# Mutational analysis of a minibinder against a TF-B3 domain-containing protein

Target, a TF-B3 domain-containing protein from Eutrema salsugineum: MVYTENSRSSSPTTPRTLDLFPTQAGDLAHVVSSANDEVVTLAHLRNNLTEEAARNVLTLSTKPIRVQRRTRWVIKKTLTRSDVAKSQTRLLIPMQSVNEHIRRYLMNDEIRMIEDDDSGGFIVNVYDTDTHSTHWLCLKRWNSTGSYVLKTNWSSDFVIRRNLQEGDEIGLFWNNPELRFHFCVFPPPGH

Starting binder, 89 residues: DLFIQYMQSLTVPEPNSPEALKKLLDRFRKAIRRLKSSGKSSKKELRNLKVYYRMYKRQYLRMRAAESGSSSSYDDYDYDDIDEEFDRQ

The site centres on the target's strand residues Phe122, Ile123 and Trp136, bordered by Met113, Leu179 and the acidic Asp109, Glu110 and Glu178. The starting binder, which is the first lead, meets it with helix 1, the following loop and helix 3. All structures and outcomes come from comparing computed models, not from measurement. Below, residues belong to the binder unless marked as the target's.

## Trial 1

In this model, Ile4→Val + Tyr52→Arg + Tyr56→Trp appears to leave the binder far worse at binding the target. In the current lead, Ile4 rests against target Ile123 and Thr152, Tyr52 covers target Met113, Phe122 and Ile123, and Tyr56 is peripheral. The variant cannot be placed reliably. A charged arginine may suit the nonpolar patch poorly, but its effect is not isolated.

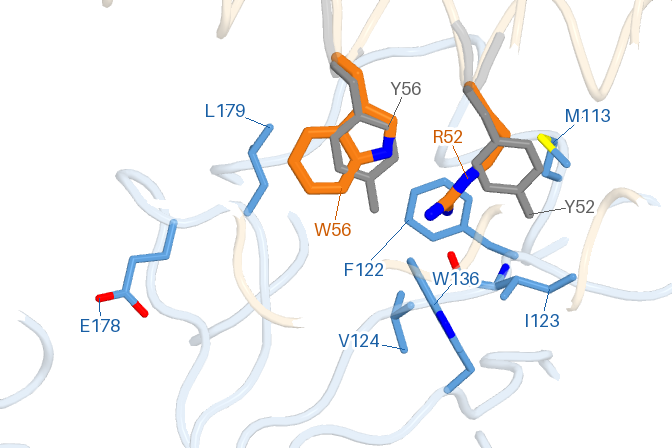
Tyr52→Arg and Tyr56→Trp on the earlier pose near target Phe122, Ile123 and Trp136, with old side chains gray, new ones orange and target residues blue. Each close-up shows one of several predicted models, with close polar atoms joined by dashes; the text counts only contacts that most of the models share.

## Trial 2

The Met7→Trp + Gln8→Asp + Lys44→Asn variant shows poorer predicted binding. Trp7 lies against target Ile123 and Trp136 but lacks the backbone hydrogen bond that Met7 makes to the latter. Asp8 leaves target Trp136 to bond with target Asn153, and Asn44 loses the hydrogen bond to the target Asp118 backbone. The pose shifts and some loop packing disappears, so the losses may outweigh the gains.

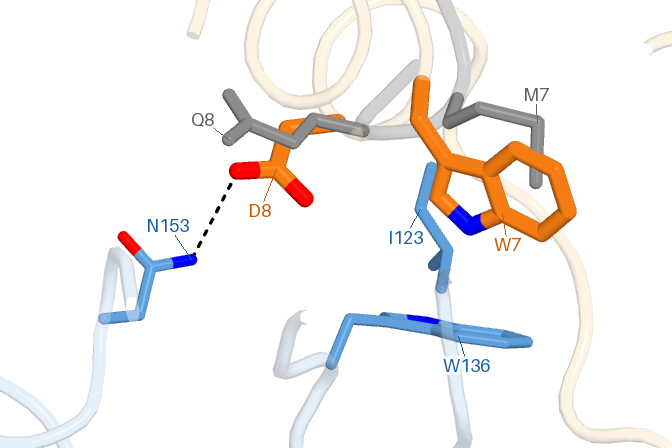
Met7→Trp and Gln8→Asp near target Ile123, Trp136 and Asn153.

## Trial 3

For Met7→Phe + Tyr52→Phe + Arg62→Met, predicted affinity declines steeply from the current lead. No dependable pose emerges. Tyr52 hydrogen-bonds to the backbone of target Ile123, and phenylalanine keeps the ring without the hydroxyl. That loss is one plausible cause, and a rigid ring in place of the flexible Met7 is another.

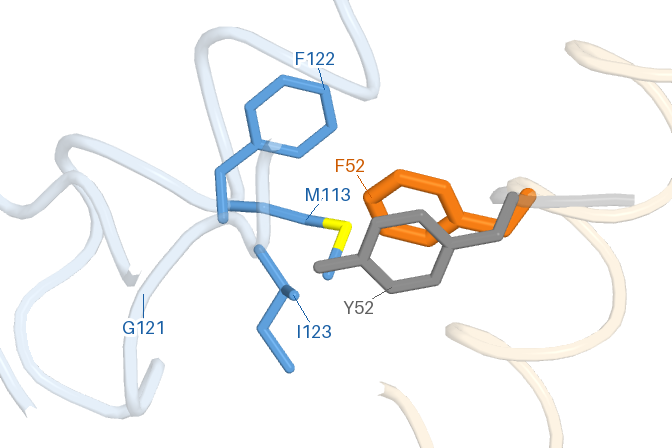
Tyr52→Phe on the earlier pose, near target Met113, Phe122 and Ile123.

## Trial 4

With Lys44→Arg + Arg54→Lys + Tyr56→Phe in the binder, modelled binding worsens. Arg44 retains the hydrogen bond to the target Asp118 backbone, and Lys54 the salt bridge to target Asp109. Phe56 loses only glancing contacts. The binder shifts, however, and Met55 leaves target Phe122, which may matter more than anything at the mutated positions.

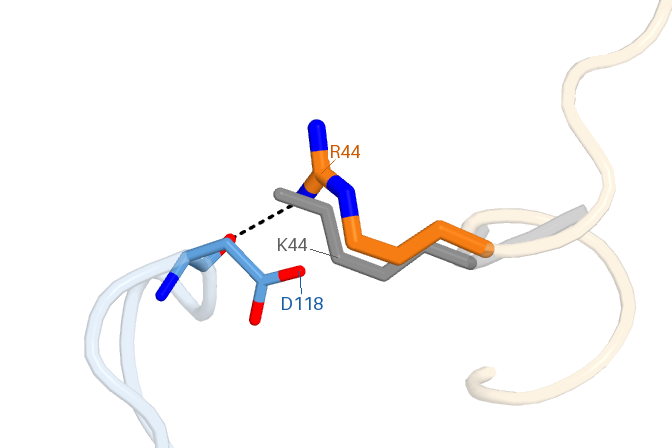
Lys44→Arg beside target Asp118.

## Trial 5

In this model, Ile4→Tyr + Asn16→Ser + Tyr52→Asp appears to weaken binding greatly. The variant's placement is too uncertain to assign contacts. Asn16 has no stable partner to lose, whereas aspartate at 52 replaces a ring on the target's nonpolar patch with a short, charged group that is costly to bury. This is a likely liability, although the mutations cannot be separated.

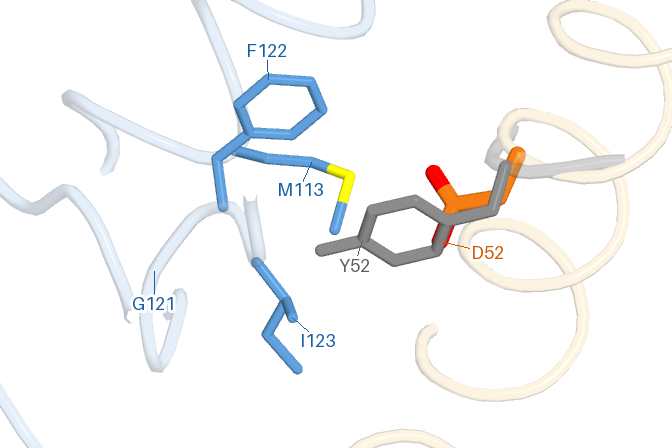
Tyr52→Asp on the earlier pose, near target Met113, Phe122 and Ile123.

## Trial 6

The Ile4→Leu + Asn16→Asp + Tyr52→Ser variant shows poorer computed binding. Ser52 still hydrogen-bonds to the target Ile123 backbone but supplies none of the ring's packing. Leu4 keeps target Thr152 and loses target Ile123, while Asp16 remains unengaged. In the shifted pose, Leu10 reaches target Trp136 and Glu14 pairs with target Arg180, apparently without making up for the lost nonpolar contact.

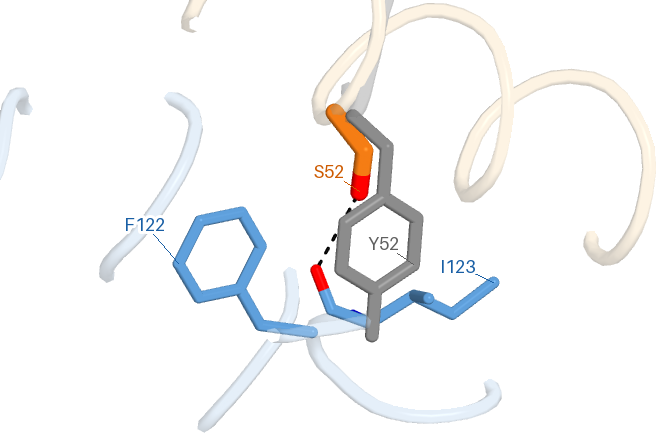
Tyr52→Ser beside target Phe122 and Ile123.

## Trial 7

For Leu10→Phe + Asn16→Asp + Lys44→Glu, predicted affinity falls below that of the current lead. Position 10 still only grazes target Trp136, and position 16 stays free. Glu44 puts a negative charge near target Asp118, where lysine offered a hydrogen bond. Repulsion may contribute to both the decline and the different pose the binder adopts.

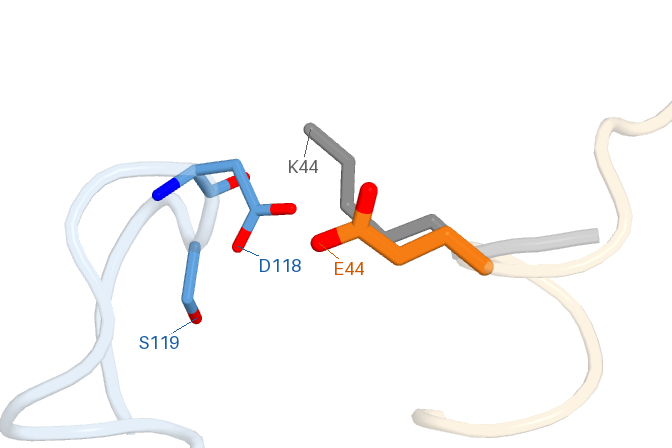
Lys44→Glu near target Asp118 and Ser119.

## Trial 8

With Pro15→Gly + Arg58→Lys + Gln59→Lys, modelled binding worsens sharply. Gly15 gives up proline's packing against target Glu178 and Arg180 and probably loosens the loop. Lys58 fails to keep the salt bridge to target Glu110. As the pose shifts, the hydrogen bond from position 59 moves from the backbone of target Pro177 to that of target Glu178, which seems inadequate compensation.

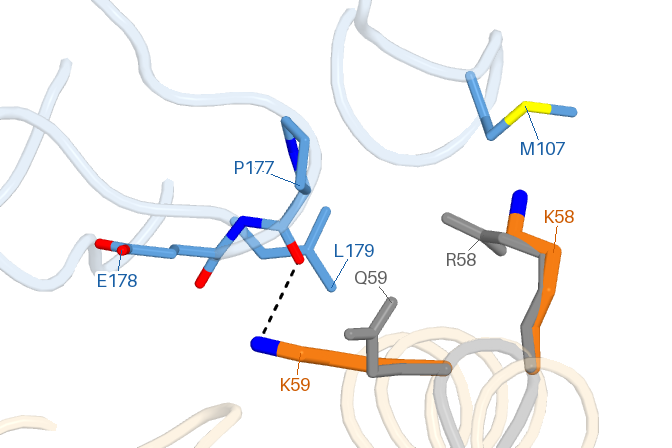
Gln59→Lys and Arg58→Lys near target Met107, Pro177, Glu178 and Leu179.

## Trial 9

In this model, Ile4→Tyr + Gln5→Arg + Met7→Leu appears to leave the binder better at binding the target, and the variant becomes the current lead. Tyr4 keeps the contacts with target Ile123 and Thr152 and extends to target Trp136 and Leu137. Leu7 sits against target Ile123 and Trp136 without the former backbone bond, and Arg5 has no lasting partner.

The pose shifts, so that Gln8 hydrogen-bonds to target Thr134 and the Pro13 backbone to target Arg180, while Val12 disengages. Broader coverage by the aromatic ring is a plausible benefit, although Tyr4 does not rescue the combination in trial 5.

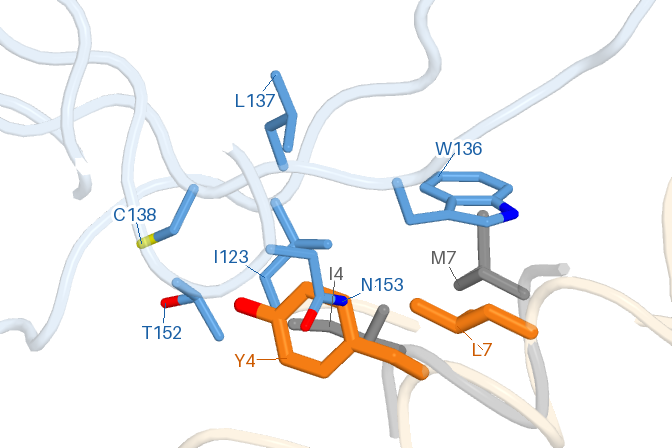
Ile4→Tyr and Met7→Leu near target Ile123, Trp136, Leu137 and Thr152.

## Trial 10

The Leu7→Arg + Asn48→Ser + Arg62→Gly variant shows much poorer predicted binding than the new lead. Arg7 retains target Trp136 but loses target Ile123. The shorter Ser48 keeps only target Met113, giving up both packing and a hydrogen bond at target Ile123. Arg62 has little contact to lose, so release of this strand may explain why the binder docks differently.

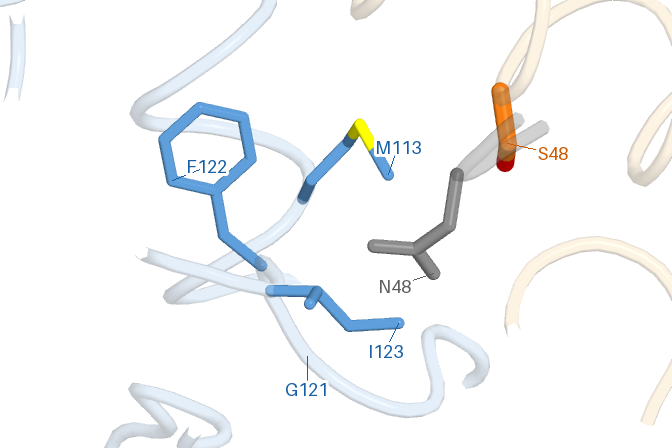
Asn48→Ser near target Met113, Phe122 and Ile123.

## Trial 11

For Gln8→Thr + Asn16→Lys + Arg58→Tyr, expected affinity drops far below that of the current lead, and no reliable complex is obtained. In the lead, Gln8 hydrogen-bonds to target Thr134 and Trp136, and Asn16 now bonds to target Glu178, while Arg58 merely brushes target Med-site residue Met107. Threonine may be too short to preserve glutamine's bonds, and lysine may not reproduce asparagine's geometry despite its complementary charge.

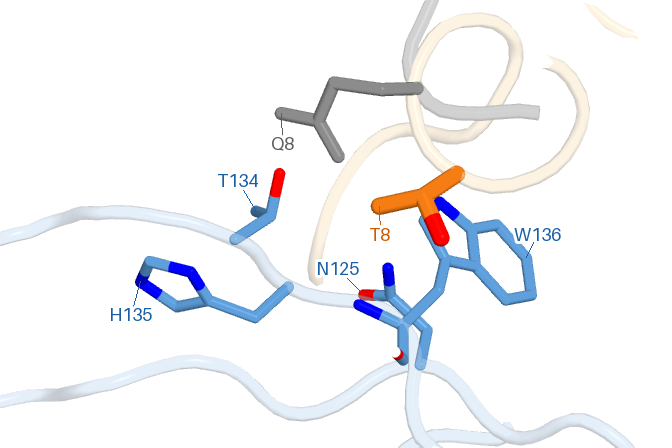
Gln8→Thr on the earlier pose, near target Thr134, His135 and Trp136.

## Trial 12

With Asn16→Asp + Asn48→Gln + Arg62→Glu, computed binding worsens greatly. The pose is unresolved, so any explanation rests on the lead. Asp16 would face target Glu178 with a like charge and no side-chain donor, and the extra methylene of Gln48 could misalign the hydrogen bond to the target Ile123 backbone.

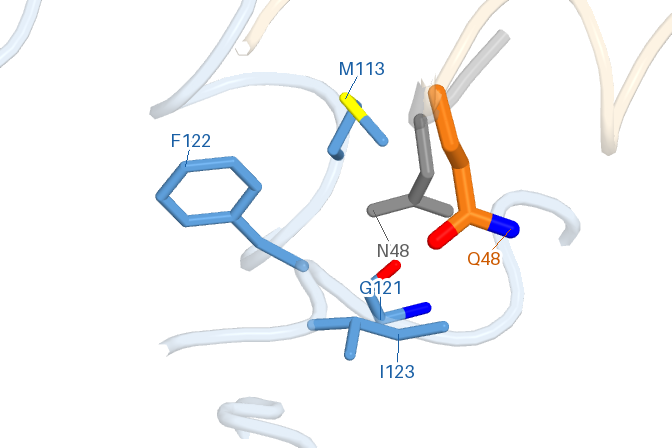
Asn48→Gln on the earlier pose, near target Met113, Phe122 and Ile123.

## Trial 13

In this model, Leu7→Ile + Pro15→Ala + Lys44→Ala appears to leave binding far weaker. In the lead, Leu7 meets target Ile123 and Trp136, Pro15 meets target Glu178 and Arg180, and Lys44 meets target Ser119 and Gly120. The variant docks differently, with none of the replacements holding a stable contact. Disturbing separate parts of the interface together may be what dislodges it.

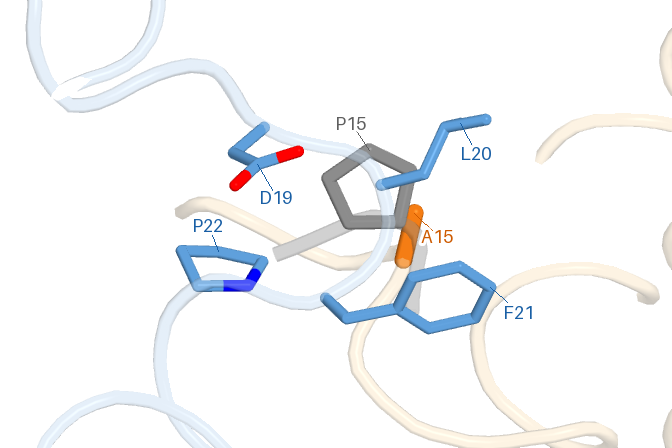
Pro15→Ala in the variant's pose, with target Asp19, Leu20, Phe21 and Pro22.

## Trial 14

The Arg54→Lys + Arg62→Ile + Asp83→Asn variant shows better predicted binding and becomes the current lead. None of the new side chains contacts the target consistently, and the salt bridge from position 54 to target Asp109 is lost, so direct contacts do not explain the gain.

Elsewhere, Lys44 gains a hydrogen bond to the target Gly120 backbone and packing against target Ile123, and Arg47 no longer sits near the like-charged target Arg112. These indirect changes may help, although Val51 leaves target Phe122 and Gln59 loses its hydrogen bond to target Pro177.

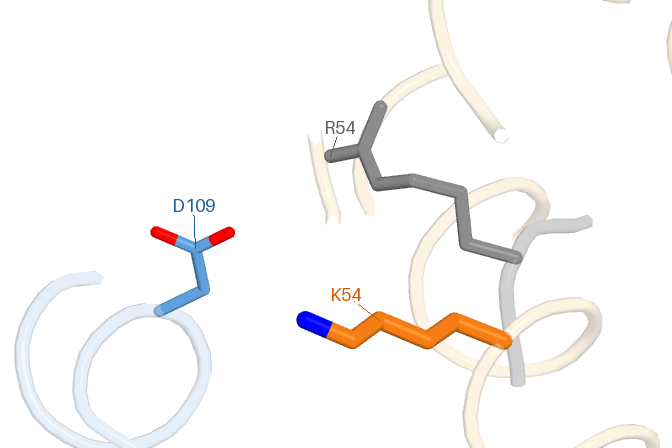
Arg54→Lys with target Asp109.

## Trial 15

For Thr11→Asn + Tyr52→Met + Met55→Val, predicted affinity declines from the current lead. Asn11 adds hydrogen bonds to target Asn125 and Thr134, but Gln8 loses its hold on target Trp136 as the pose shifts. Met52 preserves nonpolar packing without the bond to the target Ile123 backbone, and Val55 trades target Phe122 for target Met107. The new contacts seem to be worth less than those they displace.

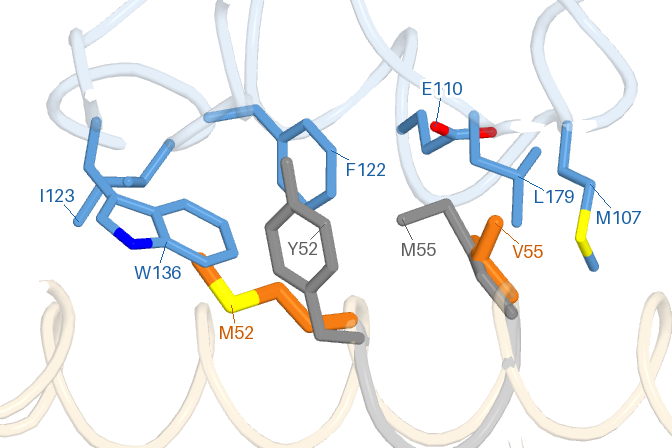
Tyr52→Met and Met55→Val near target Met107, Phe122, Ile123 and Trp136.

## Trial 16

With Gln8→Leu + Pro15→Ala + Tyr79→Lys, modelled binding worsens severely. Leu8 cannot form glutamine's side-chain hydrogen bonds and lies against target Ile123 instead. Ala15 loses target Glu178 and Arg180, while Tyr79 has only a marginal contact to give up. The accompanying shift pulls Tyr4 off target Trp136 and Leu137, suggesting that Gln8, Pro15 or both help position helix 1.

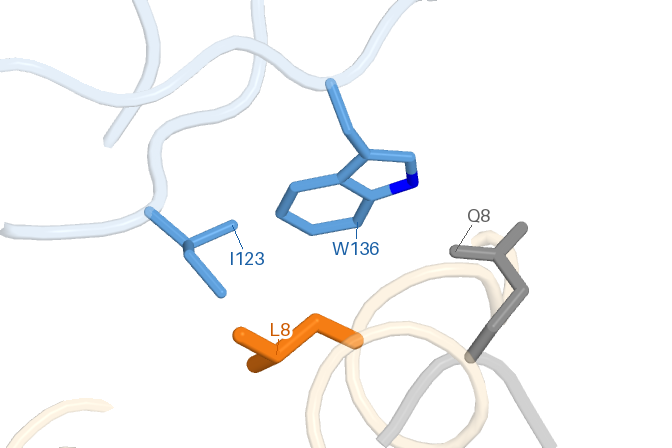
Gln8→Leu near target Ile123 and Trp136.

## Trial 17

In this model, Tyr4→Met + Asn16→Tyr + Val51→Trp appears to make the binder much worse at binding the target. No trustworthy pose is found. The mutations remove the ring at position 4, replace the amide bonded to target Glu178, and add bulk where Val51 fits against target Glu110 and Met113. Any of these could be responsible.

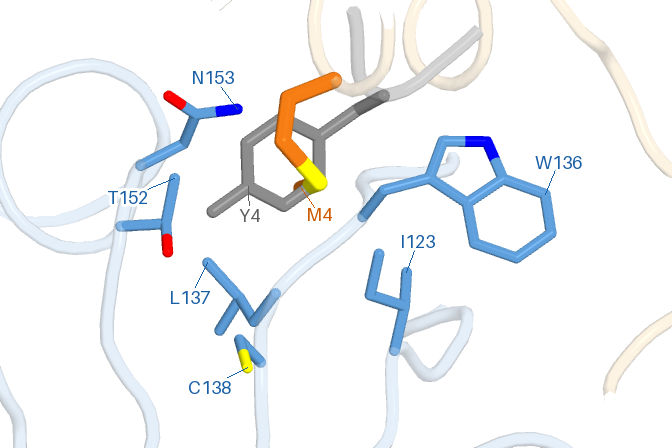
Tyr4→Met near target Ile123, Trp136, Leu137 and Thr152.

## Trial 18

The Tyr4→Phe + Leu7→Met + Glu14→Val variant shows far poorer predicted binding. Phe4 retains tyrosine's packing partners and adds target Cys138, Met7 contacts target Ile123 instead of target Trp136, and Val14 only skims the surface. The binder adopts a different pose, but these local contacts do not account for so large a decline.

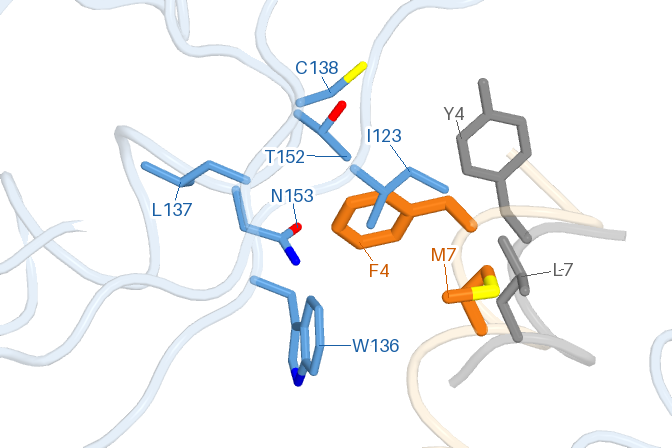
Tyr4→Phe and Leu7→Met near target Ile123, Trp136, Leu137 and Cys138.

## Final design and target preferences

The best design is that of trial 14, which carries Ile4→Tyr + Gln5→Arg + Met7→Leu + Arg54→Lys + Arg62→Ile + Asp83→Asn. It is predicted to bind far better than the starting binder, with a confidently modelled interface.

Final binder: DLFYRYLQSLTVPEPNSPEALKKLLDRFRKAIRRLKSSGKSSKKELRNLKVYYKMYKRQYLIMRAAESGSSSSYDDYDYDDINEEFDRQ

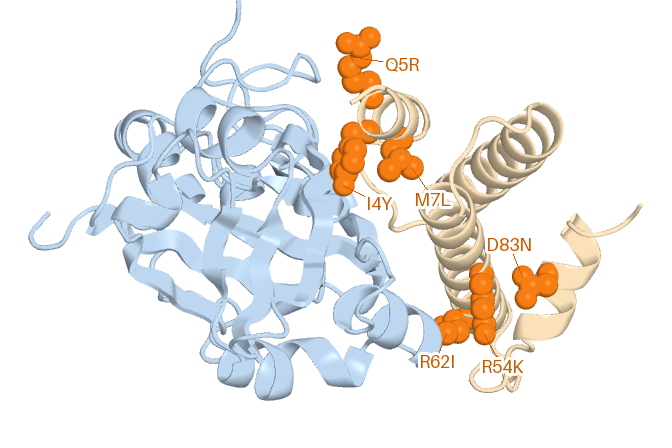
The final complex, with the target pale blue, the binder pale orange and side chains that differ from the start as orange spheres.

The predictions favor nonpolar coverage of the target's strands, held in register by hydrogen bonds. Because mutations always come in groups, each positional preference is an inference. On helix 1 and its loop, the favored set is a broad tyrosine at 4 spanning target Ile123, Trp136, Leu137 and Thr152, leucine at 7, and glutamine at 8 bonding to target Thr134 and Trp136. A rigid proline at 15 and a neutral amide at 16 suit the surface around target Glu178.

On helix 3, the models favor Asn48 and Tyr52, which combine packing with hydrogen bonds to the target Ile123 backbone. They are supported by Lys44 at target Gly120, a compact Val51 at target Met113, and a long, nonpolar Met55 reaching target Phe122 and Leu179. The predictions argue against replacing Tyr52, Gln8 or Pro15, changing the length of Asn48, placing charge at 7 or an acid at 44, and adding bulk at 51.